# Nanobody substitutions at a sperm whale galectin surface

This site on a galectin from Physeter macrocephalus poses a mixed chemical problem. Its loops set acidic side chains, which are costly to strip of water, beside tryptophan and methionine, which favor burial. The adjoining strands are largely polar. A binder must cover the nonpolar groups while leaving the polar ones with partners.

Target sequence: MAPSYSVPYTTPLPEGFEVGTVLRIRGVVNQEADRFHVNLMCSDETDSEIVLHFNPRLAESTVVINTMECGAWGSEERVLGGAFHRGQPFDLPTIAMHECFKVVVGDSESHEFIYRLPPKRARCLEVGGDVKLDLVKIF

Starting nanobody (117 residues): EVQLVESGGGLVQTGGSLRLSCTASGSISSLIALGWYRQVPGTQYELVAGISRKGRTKYEDSVKGRFTISRDNAKNTLYLQMNSLKPEDTGMYYCAGSEYRGYPMSWGQGTQVTVSS

Predicted starting complex, target first:
């Protein structure tokens, strides 16, 4: 019996995100999806800083990756290619490396996002937007 | 939903100053993210300065000590005071913000800043 993951889904990360930590998210992109996001946040507050914002945009065939510091989105990193498809399942491991998050998408495709904020400050996970979730697990 | 309009750009000589203004159609107090961005020619926007609802600020390293961001919630306006301008500061400057952690950003149309040697 799978746990229920109502979107928007929020869960604490009480030990933060240390080197070697893996966050694995599996789900299905909605049939008419515009976008969804995965946020690693410093707190559950509305204006929390965001250590990692990972934002697949189906309508743009792009993944936008960013941070939020001091009430402002940082400079976007954009990744082309579509490992995310409307109505299809996805498996999204995110690994804390020494100097970057490694986000693994599709058949060994990955993107390295160099830390702008320390990963251990990530104390809350949020997943929102046009997805259904099947699994959220931290190793 | 929130419309943002920038003003105050222009041509200045190296060492000069400009003050950019950004007026919002709705309340800037409702935005969880609010800042000034500039476009690197031919590529992506970069954050110049941000300010939180509580007044905490962040600056790109290249503008620290020269630029000051501020907000006046009563006038529904965001400011960027730019001092000691350099040719490298030339670009289109945008006010932008969002009401949600998931995006989207509301962007102004931009105001041109040109710094001549």
């Amino acid at each position: 019996m799978a746990p229920s993951y109502s979107v928007p889904y929020t869960t604490p990360l009480p030990e933060g995100f240390e080197v070697g930590t893996v966050l694995r998210i599996r789900g299905v992109v909605n049939q008419e999806a515009d976008r969804f996001h995965v946020n690693l946040m410093c707190s559950d507050e509305t204006d929390s800083e965001i250590v990692l914002h990972f934002n697949p945009r189906l309508a743009e065939s792009t993944v936008v990756i960013n941070t939020m510091e001091c009430g402002a989105w940082g400079s976007e990193e954009r990744v082309l290619g579509g490992a995310f498809h409307r109505g299809q399942p996805f498996d999204l491991p995110t690994i804390a490396m020494h100097e970057c998050f490694k986000v693994v998408v599709g058949d060994s495709e990955s993107h390295e996002f160099i830390y702008r904020l320390p990963p251990k400050r990530a104390r809350c996970l949020e997943v929102g937007g046009d997805v259904k979730l099947d699994l959220v697990k931290i190793f | 939903e929130v419309q943002l309009v920038e003003s105050g750009g222009g041509l200045v000589q190296t060492g000069g100053s400009l003050r950019l203004s950004c007026t919002a159609s709705g309340s800037i107090s409702s935005l969880i993210a609010l800042g000034w961005y500039r476009q690197v020619p031919g590529t992506q926007y970069e954050l110049v300065a941000g300010i939180s609802r509580k007044g905490r600020t962040k600056y790109e390293d290249s503008v620290k000590g020269r630029f000051t961001i501020s907000r006046d919630n009563a006038k529904n306006t965001l400011y960027l005071q730019m001092n000691s301008l350099k040719p490298e500061d030339t670009g289109m400057y945008y006010c932008a913000g969002s009401e949600y952690r998931g995006y989207p950003m509301s962007w102004g149309q931009g105001t041109q800043v040109t710094v001549s040697s």

Numbering is sequential along each chain and follows no antibody scheme. All structures and binding effects are computed and await experimental confirmation.

In the starting model, binder residues Tyr37, Ser98, Tyr103 and Met105 gather around target Trp73. Binder Leu34, Leu47, Ser52 and Lys58 engage the same target loop between Glu69 and Ser75, while binder Arg101 forms a salt bridge with target Glu126.

1. Versus the starting design, Lys58Arg with Pro104Tyr is predicted to bind better. In CDR2, Arg58 keeps the lysine's salt bridge to target Glu69 and its packing against Glu69 and Cys70. In CDR3, Pro104 only grazes target Arg35, whereas Tyr104 lies against it and hydrogen-bonds to target Asp34. Neighboring binder Tyr103 gains contacts with target Arg35, Val64 and Glu76, although binder Leu47 loses its backbone hydrogen bond to target Ser75. The new contacts cluster near the tyrosine, but neither substitution is tested alone. Both are carried forward.

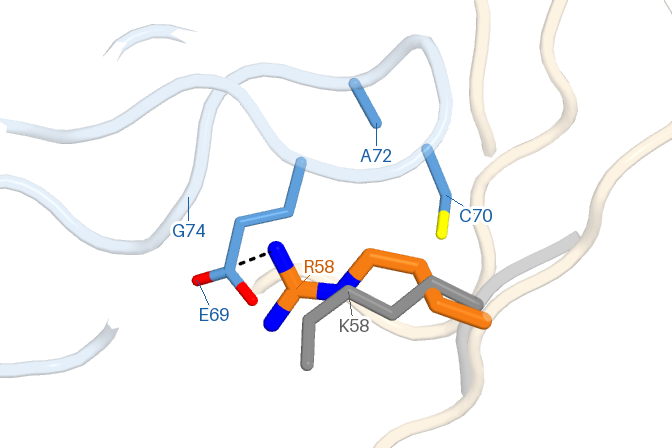
Lys58Arg is shown near target Glu69, Cys70, Ala72 and Gly74, with the old side chain gray, the new one orange and target residues blue. Here and below, any dashes link polar atoms that lie close in one sampled model; only those that persist from model to model count as bonds in the text.

2. Consider Arg56Ile. Relative to the best design so far, predicted affinity is essentially unchanged. This CDR2 arginine brushes target Cys70, and isoleucine rests against it more fully. The added nonpolar contact brings no evident benefit, and Arg56 stays.

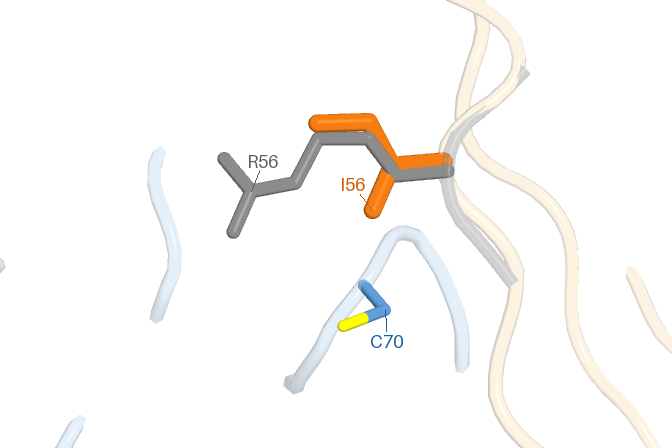
Arg56Ile is shown beside target Cys70.

3. Ala33Pro against the best design so far: predicted binding strongly favors the existing design. In CDR1, Ala33 lightly touches target Met68, Gly71, Ala72 and Trp73. Proline presses against Met68 and Trp73, but binder Tyr37 and Ser52 lose their hydrogen bonds to that loop's backbone, and binder Arg58 loses its salt bridge. The rigid ring may unseat the loop, outweighing some new CDR3 packing. Ala33 stays.

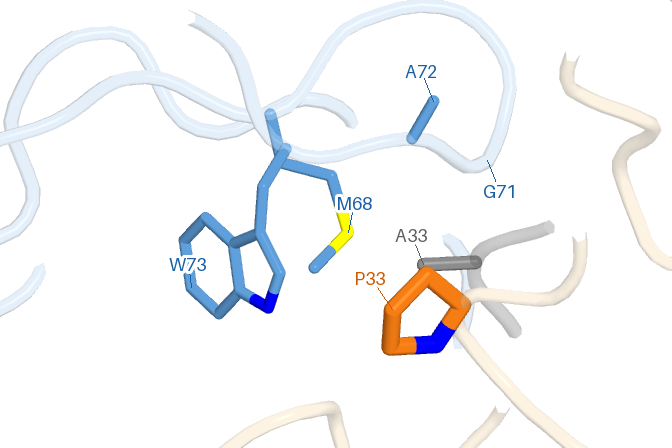
Ala33Pro is shown with target Met68, Gly71, Ala72 and Trp73.

4. The Tyr100Ile design is modelled to bind less tightly than the best design so far. Either side chain at this CDR3 position makes only marginal contact with target Trp73. Binder Arg53 stops packing against target Asp47, which suggests an indirect effect, but the local contacts do not explain the decline. Tyr100 is kept.

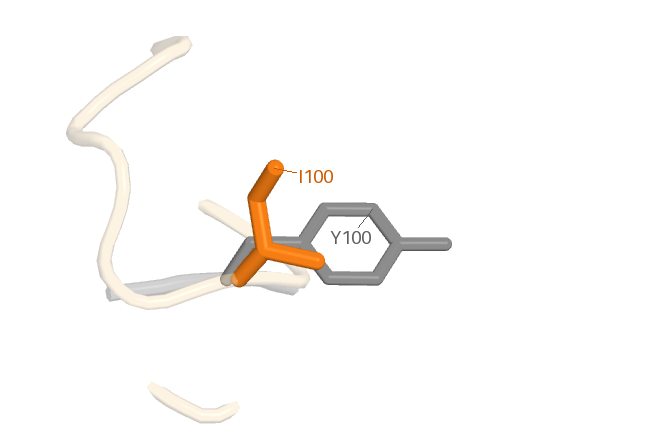
Tyr100Ile is shown, with no target residue close enough to draw.

5. Versus the best design so far, Ile51Asn with Ser52Thr is predicted to bind far worse. Both original CDR2 residues form backbone-to-backbone hydrogen bonds with target Cys70. These disappear, as does the packing of binder Arg53 against target Asp47, although Thr52 lies against target Cys70 and Gly71. Backbone pairing needs precise geometry, which either the new polar side chain or the added branch could disturb. Neither substitution is kept.

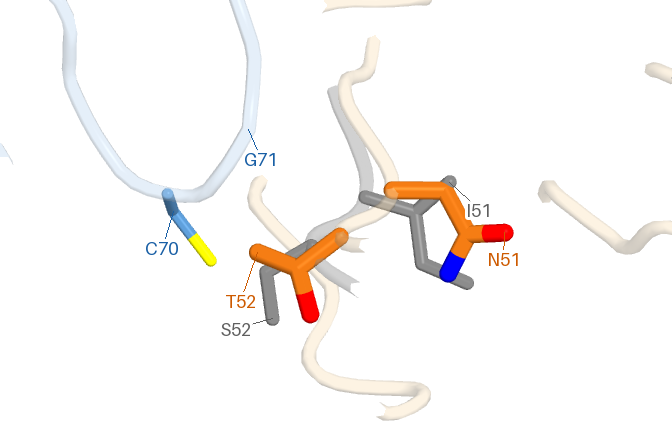
Ile51Asn and Ser52Thr are shown with target Cys70 and Gly71.

6. Consider Thr57Lys. Computed affinity is about level with that of the best design so far. The CDR2 threonine scarcely reaches target Cys70, and lysine finds no lasting contact. Its positive charge apparently has no partner, despite the acidic character of the site. Thr57 remains.

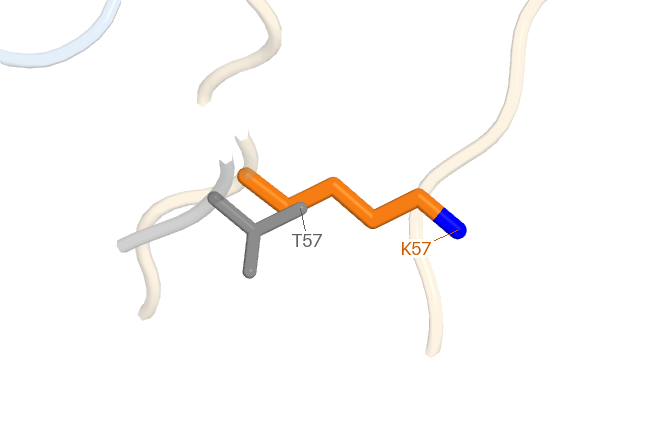
Thr57Lys is shown, with no target residue within drawing range.

7. Ile32Phe against the best design so far: predicted binding favors the existing design. In CDR1, Ile32 sits against target Thr46, Asp47 and Met68. Phenylalanine keeps these contacts and reaches target Ile50, but binder Arg101 loses a backbone hydrogen bond to target Asn39. Because Arg101 also contacts Ile50 in the starting model, the larger ring may crowd it. Ile32 stays.

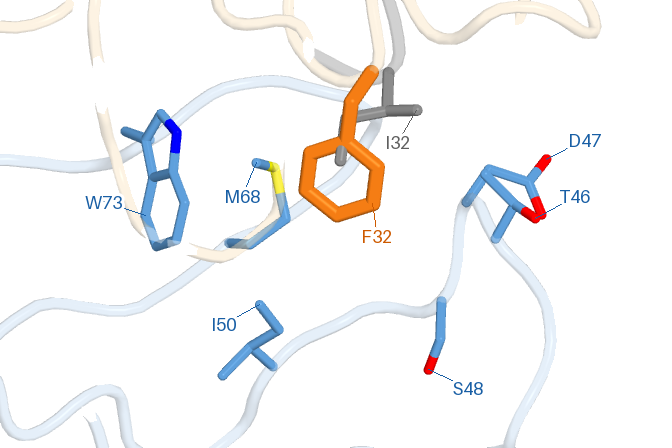
Ile32Phe is shown among target Thr46, Asp47, Ser48, Ile50, Met68 and Trp73.

8. The Gly102Asp design is modelled to bind more tightly than the best design so far. Like glycine, the CDR3 aspartate only skims target Arg35, His37, His53 and Asn55, while adjacent binder Tyr103 gains packing against target Asn66. Aspartate may restrain the loop or complement the charge of Arg35, although no salt bridge appears. Asp102 is carried forward.

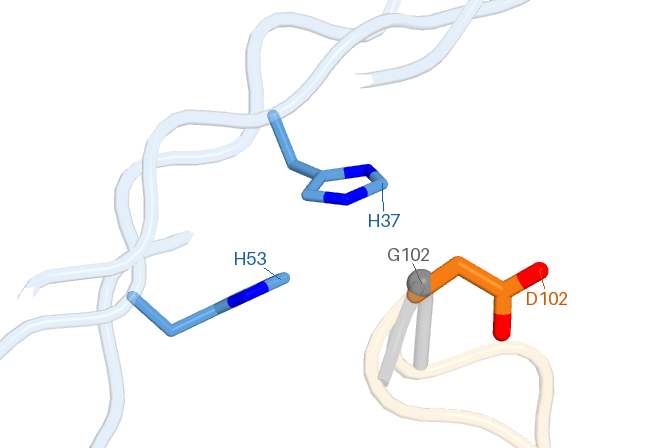
Gly102Asp is shown with target His37 and His53.

9. Versus the best design so far, Ala33Glu is predicted to bind far worse. The variant cannot be placed reliably on the target, so its contacts are unknown. A long, charged side chain plausibly fits poorly where alanine sits beside target Met68 and Trp73. Together with the proline result, this suggests limited room, and Ala33 is retained.

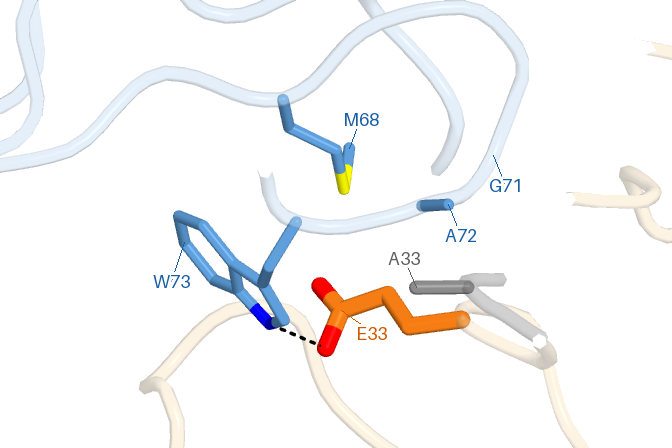
Ala33Glu is shown with target Met68, Gly71, Ala72 and Trp73.

10. Consider Tyr104Thr. Relative to the best design so far, expected affinity is sharply lowered. Threonine hydrogen-bonds to target Arg35 but gives up the ring's packing against it, and the nanobody shifts on the target. Binder Arg53 and Tyr100 gain contacts around target Thr46, while binder Ile32 loses packing there and binder Leu34 loses its backbone bond to target Gly71. The broad aromatic face may help set the binding orientation. Tyr104 stays.

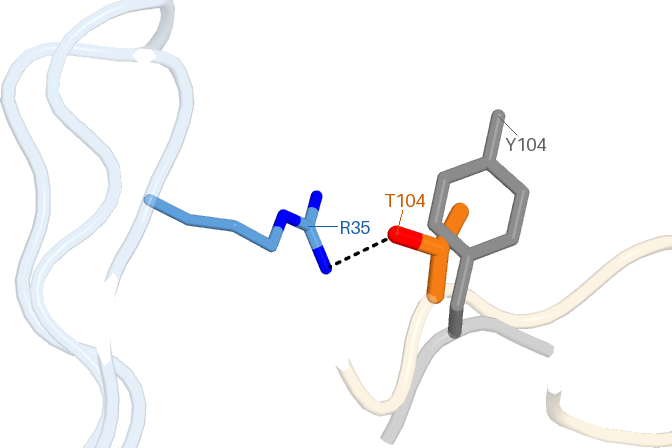
Tyr104Thr is shown beside target Arg35.

11. Ile32Gln with Arg53Asn against the best design so far: the existing design has a large predicted advantage in binding. Gln32 forfeits the isoleucine's packing against target Thr46, Asp47 and Met68. In CDR2, Asn53 loses the arginine's packing and salt bridge with Asp47. Binder Lys54 takes these over, yet binder Arg101 and Tyr103 also lose contacts. Replacing the ion pair seems insufficient, though the two substitutions' effects cannot be separated. Neither is kept.

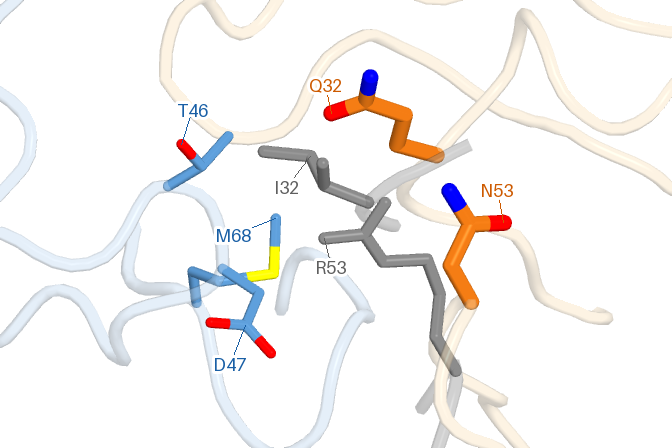
Ile32Gln and Arg53Asn are shown with target Thr46, Asp47 and Met68.

12. The Leu34Ile design is computed to bind more tightly than the best design so far. This CDR1 position keeps its backbone hydrogen bond to target Gly71, and neighboring binder Ala33 now settles against target Met68. Branching closer to the backbone may adjust the local shape and improve the alanine's fit. Ile34 is carried forward.

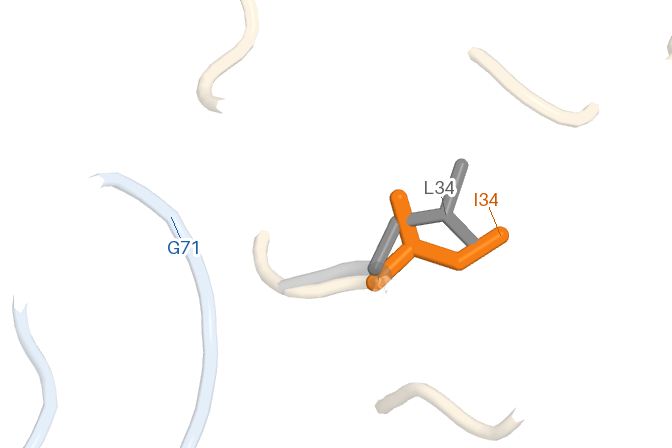
Leu34Ile is shown beside target Gly71.

13. Versus the best design so far, Arg53Lys with Arg56Gln is predicted to bind about equally well. Binder Arg53 by now only grazes target Asp47, and lysine makes no persistent contact. Gln56 trades the arginine's salt bridge with target Glu49 for a light touch on target Cys70. That bridge may be worth little, as is common where water competes for charged groups. Both arginines remain.

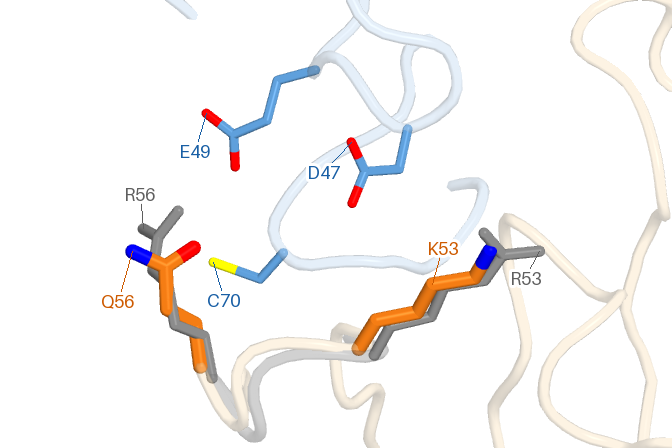
Arg53Lys and Arg56Gln are shown with target Asp47, Glu49 and Cys70.

14. Consider Ser30Arg with Met105Gln. Relative to the best design so far, predicted affinity is lowered. Position 30 in CDR1 has no stable target contact before or after. In CDR3, Gln105 lies against target Trp73 as methionine does, but binder Ala33 loses its packing against target Met68, and binder Tyr103 its backbone bond to target Arg35. A polar amide may suit the indole less well, though Arg30 could also contribute. Neither is kept.

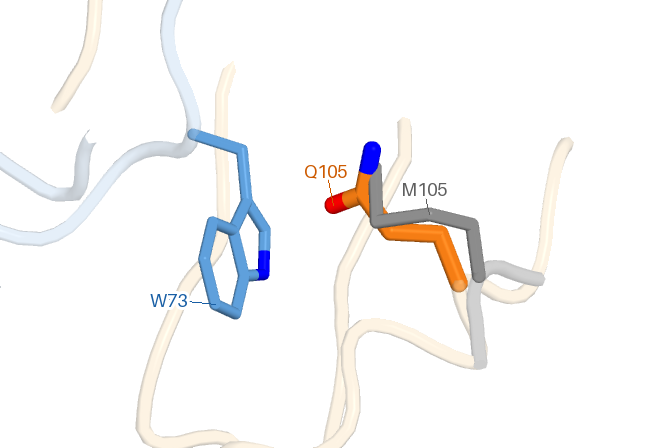
Met105Gln is shown beside target Trp73.

15. Met105Ile against the best design so far: modelled binding favors the existing design. Isoleucine preserves packing with target Trp73, and binder Arg53 gains packing against target Asp47, so the contacts leave the decline unexplained. Methionine's flexible, sulfur-containing chain may fit the indole better than a branched one. Met105 stays.

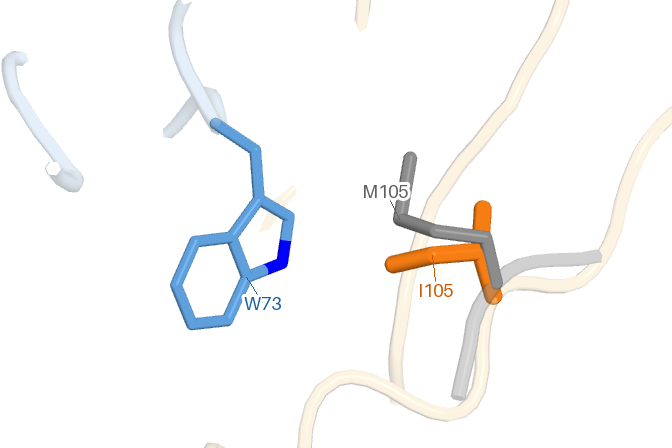
Met105Ile is shown beside target Trp73.

The best design overall is design 12, which carries Leu34Ile, Lys58Arg, Gly102Asp and Pro104Tyr. It is predicted to bind far better than the starting nanobody, and its interface is modelled with confidence.

Final sequence: EVQLVESGGGLVQTGGSLRLSCTASGSISSLIAIGWYRQVPGTQYELVAGISRKGRTRYEDSVKGRFTISRDNAKNTLYLQMNSLKPEDTGMYYCAGSEYRDYYMSWGQGTQVTVSS

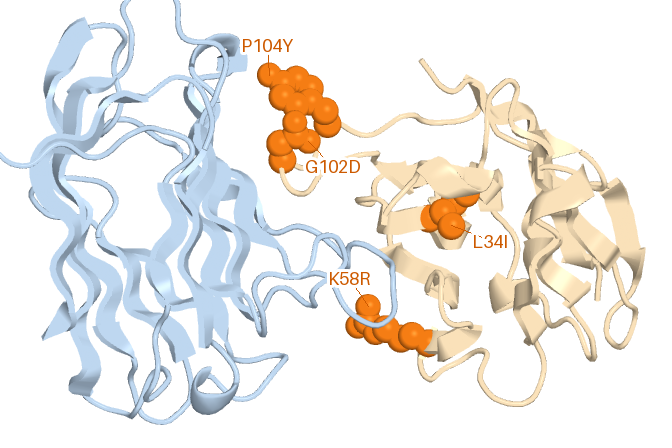
The final complex is shown with the target pale blue, the binder pale orange and the side chains that differ from the start as orange spheres.

The predictions favor a binder that matches the backbone of the target loop around Trp73. Binder Ile34 and Ser52 pair with target Gly71 and Cys70, binder Leu47 and Arg58 flank the loop, and binder Tyr37, Ser98, Tyr103 and Met105 surround the tryptophan. Binder Arg101 and Tyr103 extend the interface onto the target's strands, though neither is varied here.

On the binder, the preferred side chains are aliphatic at 32, small at 33, β-branched at 34 and aromatic at 100 and 104, with aspartate at 102 and methionine at 105. A positive residue at 58 pairs with target Glu69, while positions 56 and 57 tolerate the changes tried. The predictions disfavor proline or glutamate at 33, phenylalanine at 32, removal of the ring at 104, and changes at 51 and 52 that break backbone pairing. Extra packing is not expected to help when it costs existing hydrogen bonds.